# Shaping a nanobody against an iron-molybdenum cofactor biosynthesis domain

The target is a dinitrogenase iron-molybdenum cofactor biosynthesis domain-containing protein from unclassified Desulfobacterales, or possibly one domain of it.

Target sequence: MKVAIPAWAGLVSTVFDFAHFLVLVELDSGEEVSRSEFPLDENPSVLRAGILSRHGVDVLICGAISRPLATAVAGYGIEIISFVSGIVDEVLDAYLTGQLAEARFLLPGGPASGGRLWKAANLSEMPRRQIRGT

Starting nanobody: QVQLVESGGGLVQAGGSLRLSCAASGFTLSNYLAWWYRQAPGKEREWVAAIFPSDDDTWYADSVKGRFTISRDNAKNTVYLQMNSLKPEDTAVYYCNVIPADGGRRGDEYWGQGTQVTVSA

A model of the two together, with the target as the first chain:
Amino acid sequence: MKVAIPAWAGLVSTVFDFAHFLVLVELDSGEEVSRSEFPLDENPSVLRAGILSRHGVDVLICGAISRPLATAVAGYGIEIISFVSGIVDEVLDAYLTGQLAEARFLLPGGPASGGRLWKAANLSEMPRRQIRGT
Amino acid sequence: QVQLVESGGGLVQAGGSLRLSCAASGFTLSNYLAWWYRQAPGKEREWVAAIFPSDDDTWYADSVKGRFTISRDNAKNTVYLQMNSLKPEDTAVYYCNVIPADGGRRGDEYWGQGTQVTVSA
Repeated sequence: MKVAIPAWAGLVSTVFDFAHFLVLVELDSGEEVSRSEFPLDENPSVLRAGILSRHGVDVLICGAISRPLATAVAGYGIEIISFVSGIVDEVLDAYLTGQLAEARFLLPGGPASGGRLWKAANLSEMPRRQIRGT
Repeated sequence: QVQLVESGGGLVQAGGSLRLSCAASGFTLSNYLAWWYRQAPGKEREWVAAIFPSDDDTWYADSVKGRFTISRDNAKNTVYLQMNSLKPEDTAVYYCNVIPADGGRRGDEYWGQGTQVTVSA
């Protein structure tokens, strides 16, 4: 499973549309197995949904996101967890442990009000694919 | 020097209206995501409205949706909150908060001092 986090200087970017970098994290059975960065400065916001799709992203964890970009990202079947703030590593750990809805990780204005929009159990099932015959 | 100043609070009867202003000096608001928050006595601070820096996208808490409108006037370097159909439960100190759109949420955000809104029954 691949998670994308728009980021700068180790922090989740406030607005994905304006982000400078995309952190790409490969997860296997709830563990990080690799990480890379993709620069976004030469890619206007209208192109960013396609970039996520081409990198095989399953989940976008981001700050604020415009409605047109969110619609485009969702149109590729990518799960969006938006209006998130904090240190990238803490946000990723909170995602993996089902704690991302805590107030310290929330920007105001998102659908994550009350903190129950996603479950850690979905991580172990690797969205969009099955574990091999197991 | 960098400053955010809220104004426009006061005492108003239920069903009335107020317009709050958040004026910035020493920097331009056009690159900033802006929020209005409120805090009633004995309660946690809660957000009420947000506005994107450049495309007028707006977001509202369910408790104020349809009654409050956030807006921005870049020529006046000011963010507004139009509050209509006010209720006693809207009584709070209202704060504006701004964060750079391209950064992360940390020490380069700005807060105003707050303005009191009191809605009488």

Numbering is sequential along each chain, without an antibody scheme. All structures and outcomes here are computed predictions, not measurements.

The site consists mostly of loops. The nanobody's CDR3 hydrogen-bonds through its backbone to target T14 and V15, and packs against target F18 and H20. In CDR2, F52 covers target V15, A64, I65 and S66. W35 of CDR1 and framework residues Y37 and W47 gather around target P108.

Each trial makes substitutions in the baseline, the best nanobody so far, and is compared with it.

## Trial 1: D57E, A101L, R105H

Taken together, D57E, A101L and R105H appear to disfavor predicted binding. In the baseline, D57 of CDR2 hydrogen-bonds to the backbone of target R67. In CDR3, A101 rests against target V15 and F18, and R105 against target S85. The variant cannot be placed reliably, so no single substitution can be blamed. All are dropped.

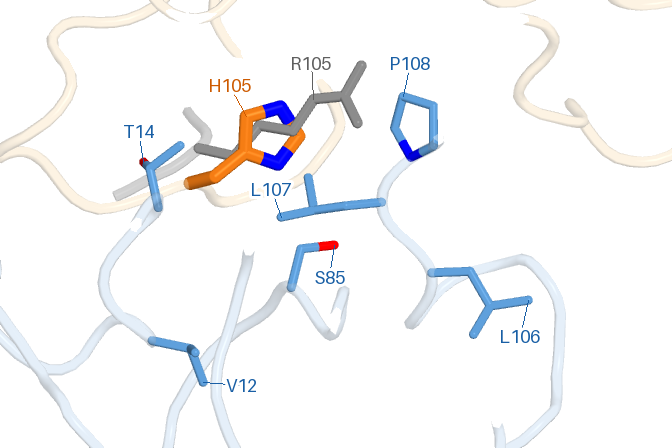
R105H near target S85, L107 and P108, with the old side chain gray, the new one orange and target residues blue. The close-ups each come from a single predicted structure, whose polar contacts are dashed; the description keeps to bonds found in a majority of the models.

## Trial 2: W35M

W35M is a probable impairment to modelled binding. The tryptophan lies against target L107 and P108 and hydrogen-bonds to the P108 backbone. Methionine has neither a ring nor a side-chain donor, which may explain why no dependable binding mode emerges. W35 stays.

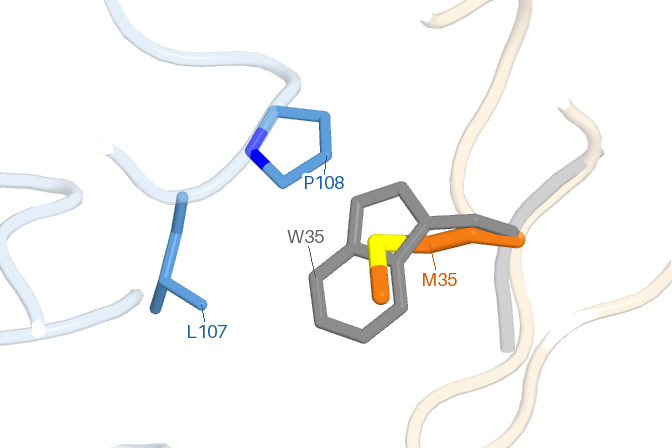
W35M beside target L107 and P108, with the variant overlaid on the earlier pose.

## Trial 3: A34V, A101L, G103S

The binder with A34V, A101L and G103S is predicted to underperform the baseline. A34 in CDR1 has no persistent target contact, while A101 and G103 pair backbone to backbone with target V15 and T14. Larger side chains could disturb such a close approach, but the variant's placement is uncertain and the effects are inseparable. None is kept.

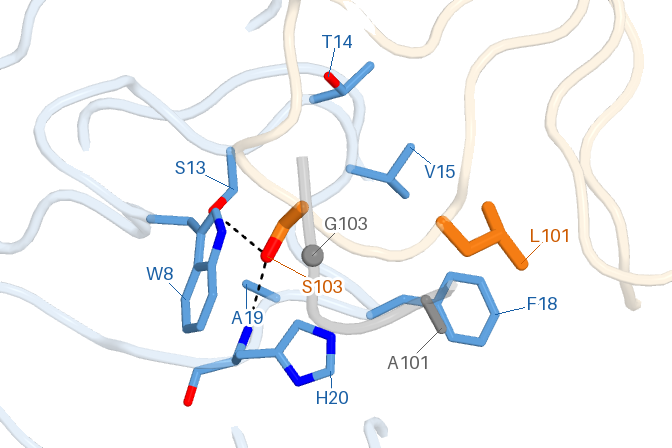
G103S and A101L near target W8, T14, V15 and F18.

## Trial 4: I99Y

Taken on its own, I99Y appears to disfavor computed binding. I99 in CDR3 sits against target T14. With tyrosine, the complex has no well-defined arrangement, perhaps because the rigid ring is awkward to accommodate here. The baseline stands.

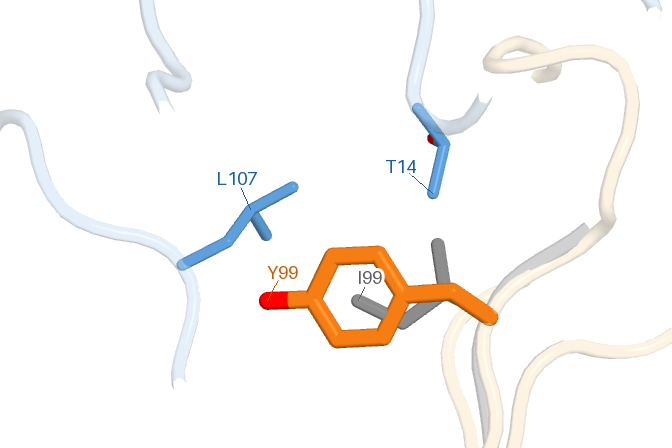
I99Y beside target T14 and L107, with the variant overlaid on the earlier pose.

## Trial 5: W35Y

W35Y is a probable large improvement in predicted binding. Tyrosine keeps the packing and backbone hydrogen bond at target P108 but gives up target L107. The nanobody shifts: its W59 gains target G110 and P111, while its Y37 and R106 leave target P108 and L11, respectively.

Given the methionine result, the position seems to suit a ring with a hydrogen-bond donor, and the smaller ring may seat better. Y35 joins the baseline.

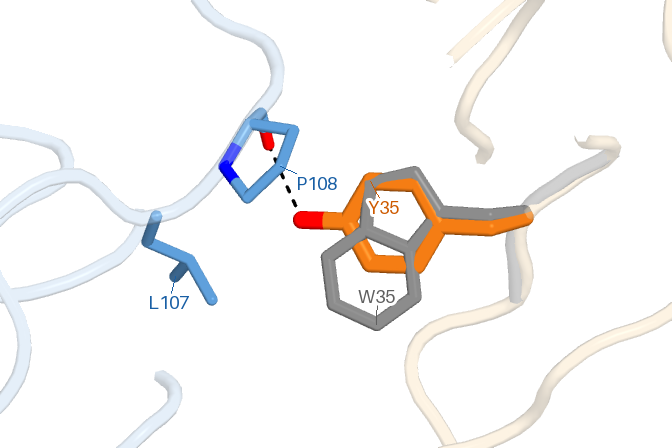
W35Y beside target L107 and P108, with the old binder overlaid on the new pose.

## Trial 6: I99E

The binder with I99E is predicted to underperform the baseline by a wide margin. Isoleucine packs against target T14, whereas glutamate only grazes T14 and L107. The pose moves, and although binder R105 gains target L107, Y35 loses its hydrogen bond and W59 its new contacts. A charge is probably costly in this partly nonpolar spot. I99 stays.

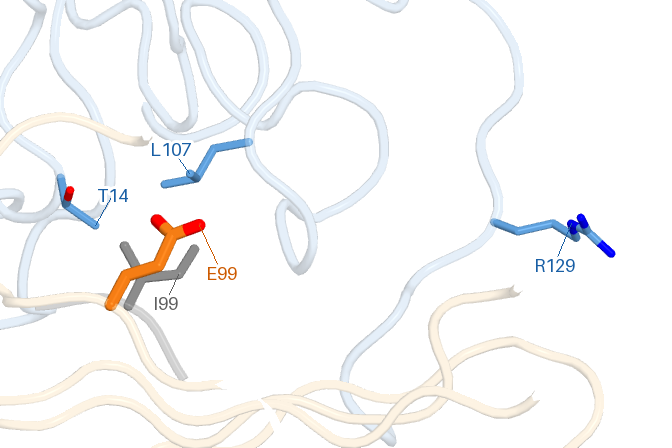
I99E near target T14, L107 and R129.

## Trial 7: D57W, I99M, G103R

Taken together, D57W, I99M and G103R appear to favor predicted binding. D57, which in this baseline has a salt bridge and hydrogen bond to target R67, gives way to a broad ring touching target S66 to P68 and P127 to R129. M99 reaches target L107 as well as T14. R103 preserves the backbone bonds to target T14 and adds packing on target W8. As the pose shifts, binder W59 trades target G110 and P111 for P127.

Added packing is a plausible cause, though no substitution can claim individual credit. All three are carried forward.

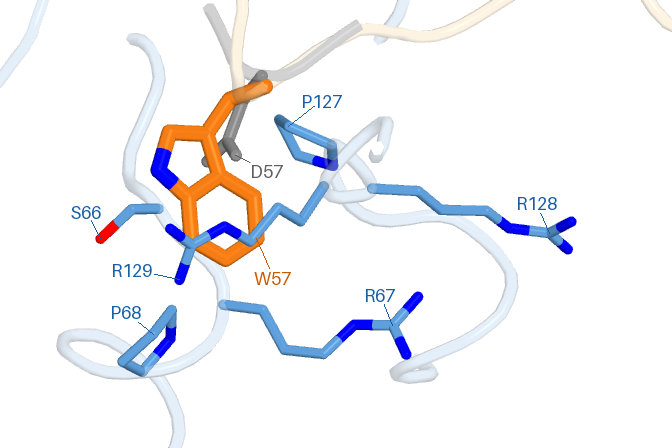
D57W among target S66 to P68 and P127 to R129, with the old binder overlaid on the new pose.

## Trial 8: R106H

R106H is a probable wash for modelled binding. This CDR3 arginine merely brushes target L11, and histidine finds no lasting partner, so little seems to be lost or gained. The baseline keeps R106.

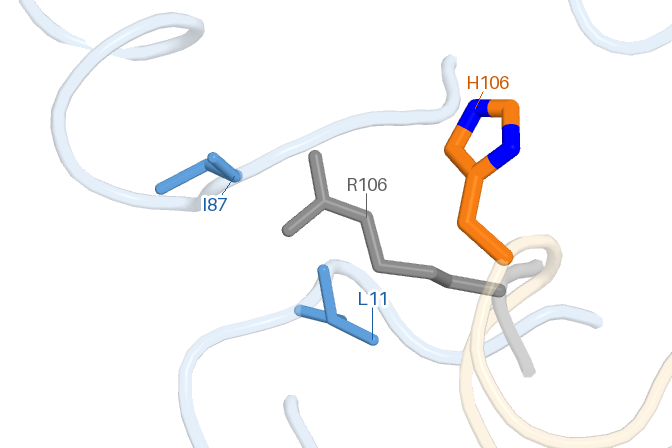
R106H near target L11 and I87.

## Trial 9: L33M

The binder with L33M is expected to bind less well than the baseline. Leucine in CDR1 contacts target T14 and V15; methionine keeps T14 but exchanges V15 for A64. Both are hydrophobic, so the difference may lie in how leucine's branched tip fits. L33 remains.

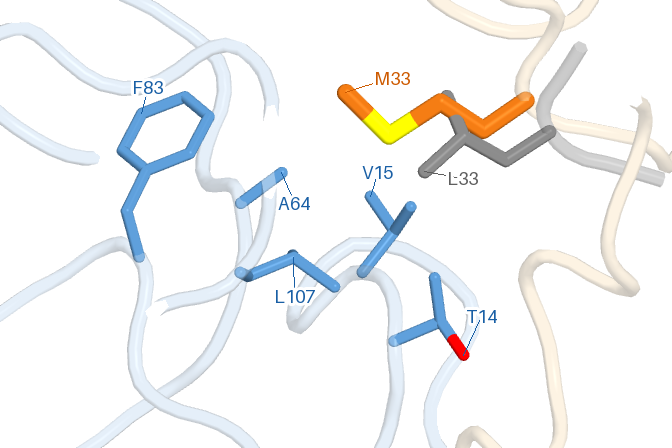
L33M near target T14, V15 and A64.

## Trial 10: L33I, Y35W, P53S

As a set, L33I, Y35W and P53S appear to disfavor predicted binding strongly. I33 and W35 retain their predecessors' contacts, but serine in CDR2 loses the proline's packing on target F18. The nanobody shifts, separating its F52 from target I65 and its W57 from target P68. Reversing the favorable W35Y probably contributes, as may uncovering F18. The set is discarded.

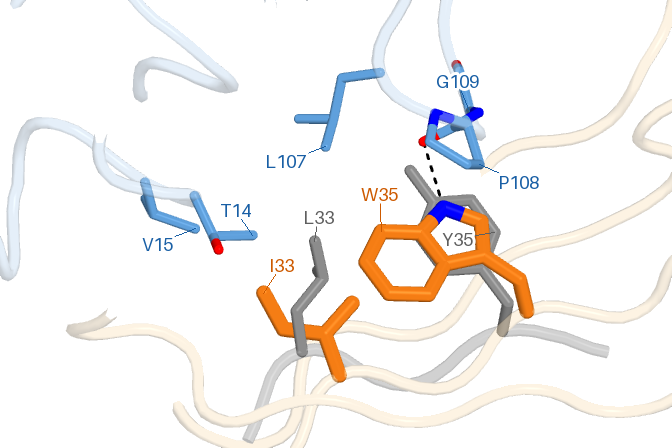
Y35W and L33I near target T14, V15, L107 and P108.

## Trial 11: A101L, D102G, R103S

A101L with D102G and R103S is a probable severe impairment to computed binding. This CDR3 stretch supplies backbone bonds to target T14 and V15. Its D102 also touches target F18 and hydrogen-bonds to target H20, and its R103 lies on target W8. The variant has no reliable placement; crowding at 101 and the loss of two contacting side chains are both plausible causes. The baseline is unchanged.

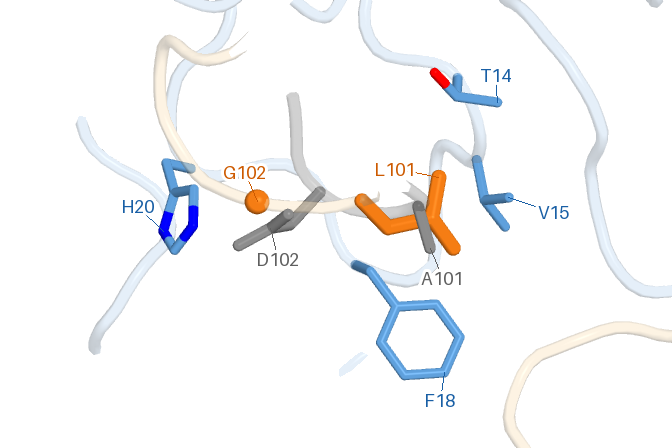
A101L and D102G near target T14, V15, F18 and H20, with the variant overlaid on the earlier pose.

## Trial 12: D108L

The binder with D108L is predicted to outbind the baseline. The aspartate, late in CDR3, has no stable target contact, whereas leucine packs against target W8. A nonpolar side chain covering part of that aromatic ring likely explains the gain. L108 is carried forward.

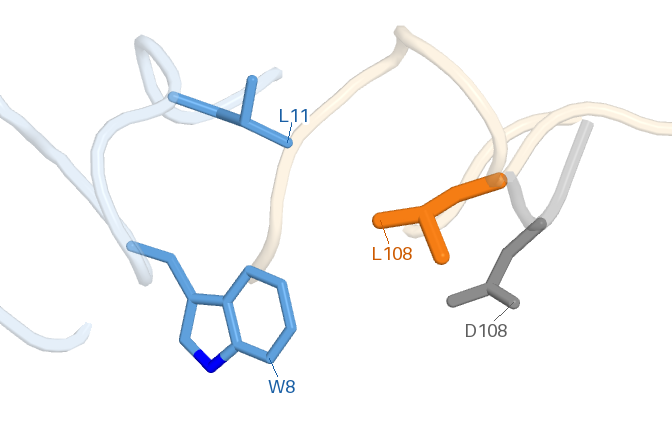
D108L beside target W8 and L11.

## Trial 13: A101E

Taken on its own, A101E appears to disfavor modelled binding strongly. Alanine nestles against target V15 and F18 while its backbone bonds to V15. Glutamate yields no trustworthy pose. Every set containing A101L also fared worse, which suggests limited room, though charge may add a penalty here. A101 stays.

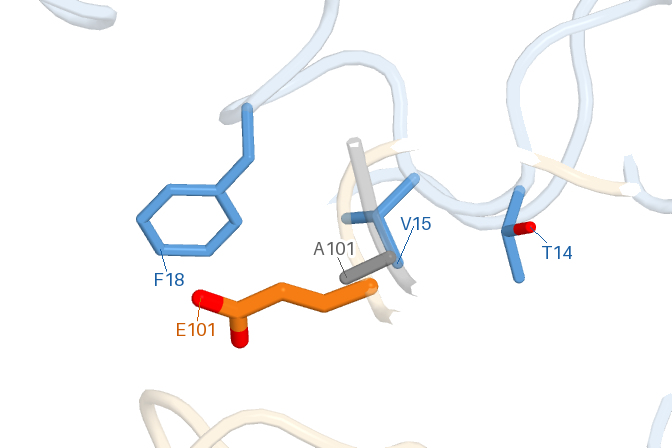
A101E beside target T14, V15 and F18.

## Trial 14: F52Y, M99Y, R106F

F52Y with M99Y and R106F is a probable large impairment to predicted binding. Y52 keeps target V15 and A64, adds P127, and replaces packing on I65 and S66 with hydrogen bonds to their backbone. Y99 touches the same residues as methionine. R106, which in this baseline contacts target I87 and forms a salt bridge with target E90, becomes a ring touching only target G86. Binder R105 gains target P108.

The lost salt bridge may matter, as may tyrosine at 99, which was unfavorable earlier. New hydrogen bonds do not guarantee a gain, and the set is dropped.

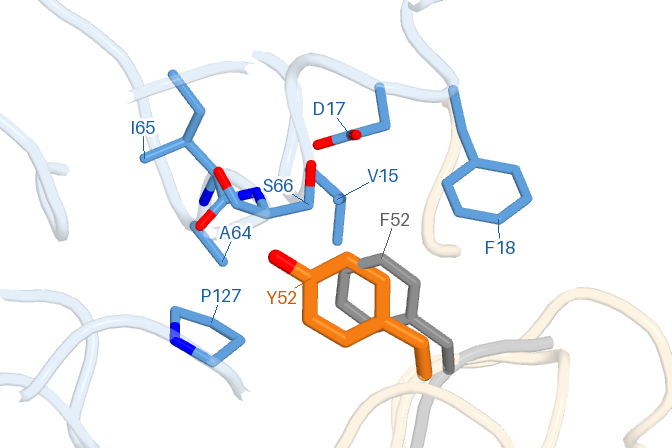
F52Y among target V15, A64, I65, S66 and P127.

## Trial 15: M99E

The binder with M99E is predicted to fall far below the baseline. Glutamate keeps target T14 but loses L107. Although binder R105 gains target P108, R106 leaves target I87 and Y35 again loses its hydrogen bond. The echo of I99E suggests that a carboxylate here unsettles the neighboring interface. M99 is retained.

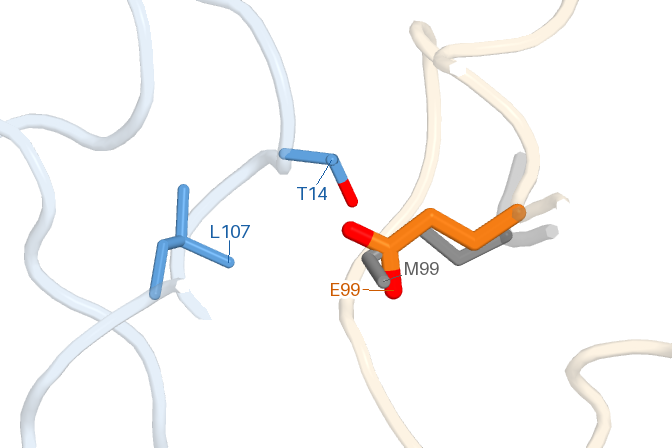
M99E beside target T14 and L107.

## Trial 16: L33I, P100V, G104A

In combination, L33I, P100V and G104A appear to disfavor computed binding heavily. L33 lies against target T14 and V15, the P100 backbone bonds to target T14, and G104 skims target W8, L11, V12 and T14. The variant cannot be positioned with confidence. Replacing proline and glycine may reshape CDR3, but no cause is isolated. None is adopted.

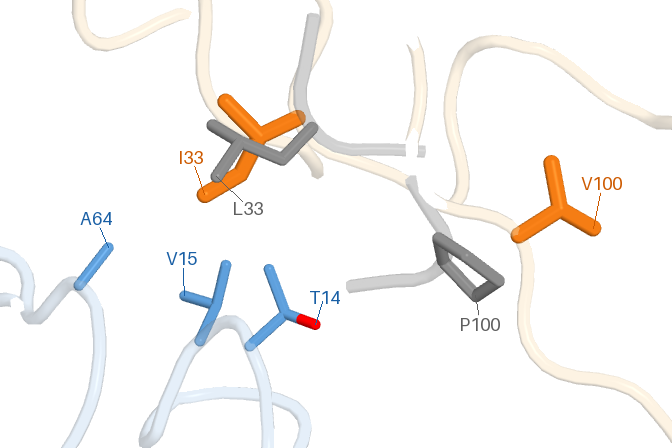
L33I and P100V near target T14, V15 and A64, with the variant overlaid on the earlier pose.

## Trial 17: G104R

G104R is a probable major impairment to predicted binding. Glycine's light contacts with target W8, L11, V12 and T14 do not by themselves explain why a credible pose disappears. The loop may need glycine's backbone flexibility or lack space for a side chain, and either would fit the set containing G104A. G104 stays.

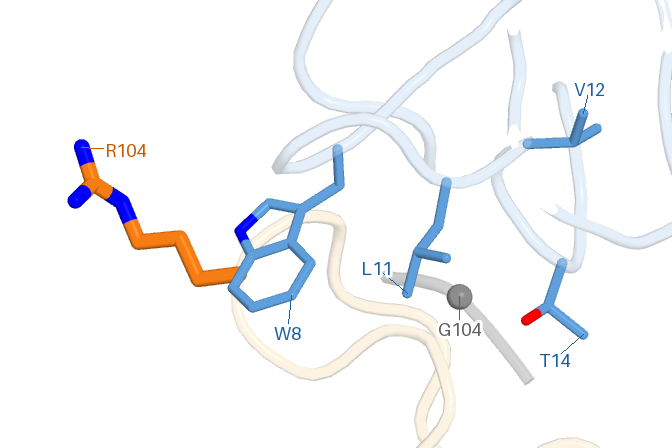
G104R near target W8, L11, V12 and T14, with the variant overlaid on the earlier pose.

## The resulting design

The best design comes from trial 12 and carries W35Y, D57W, I99M, G103R and D108L. It is predicted to bind far better than the starting nanobody, with a confidently modelled interface.

Final sequence: QVQLVESGGGLVQAGGSLRLSCAASGFTLSNYLAYWYRQAPGKEREWVAAIFPSDDWTWYADSVKGRFTISRDNAKNTVYLQMNSLKPEDTAVYYCNVMPADRGRRGLEYWGQGTQVTVSA

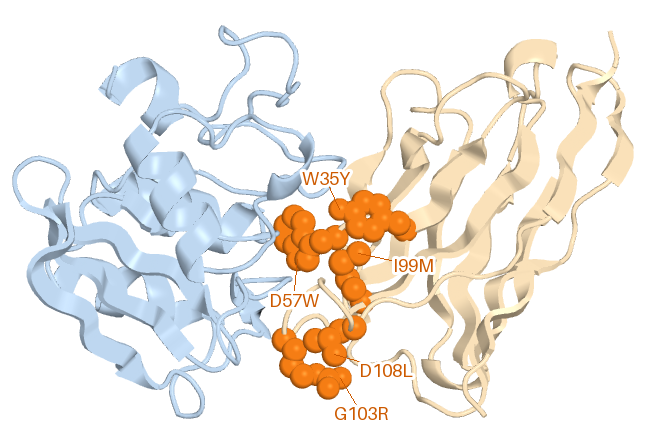
The final complex, with the target pale blue, the binder pale orange and side chains that differ from the start as orange spheres.

## What this target wants from a binder

The predictions favor a CDR3 whose backbone pairs with target T14 and V15. That appears to call for a small residue at binder position 101 and glycine at 104, with P100 and D102 supplying hydrogen bonds. Nonpolar side chains are favored around this core: L33 on target T14 and V15, M99 on target T14 and L107, and L108 beside R103 on target W8.

Rings carry much of the remaining interface. Binder Y35, flanked by Y37 and W47, both packs against target P108 and hydrogen-bonds to it. Binder F52 and W57 cover target A64 to P68, P53 meets target F18, and W59 meets target F83. Binder R106 pairs with target E90, though the value of that salt bridge is not isolated.

The predictions argue against glutamate at binder positions 99 and 101, tyrosine at 99, methionine at 33 or 35, and arginine at 104.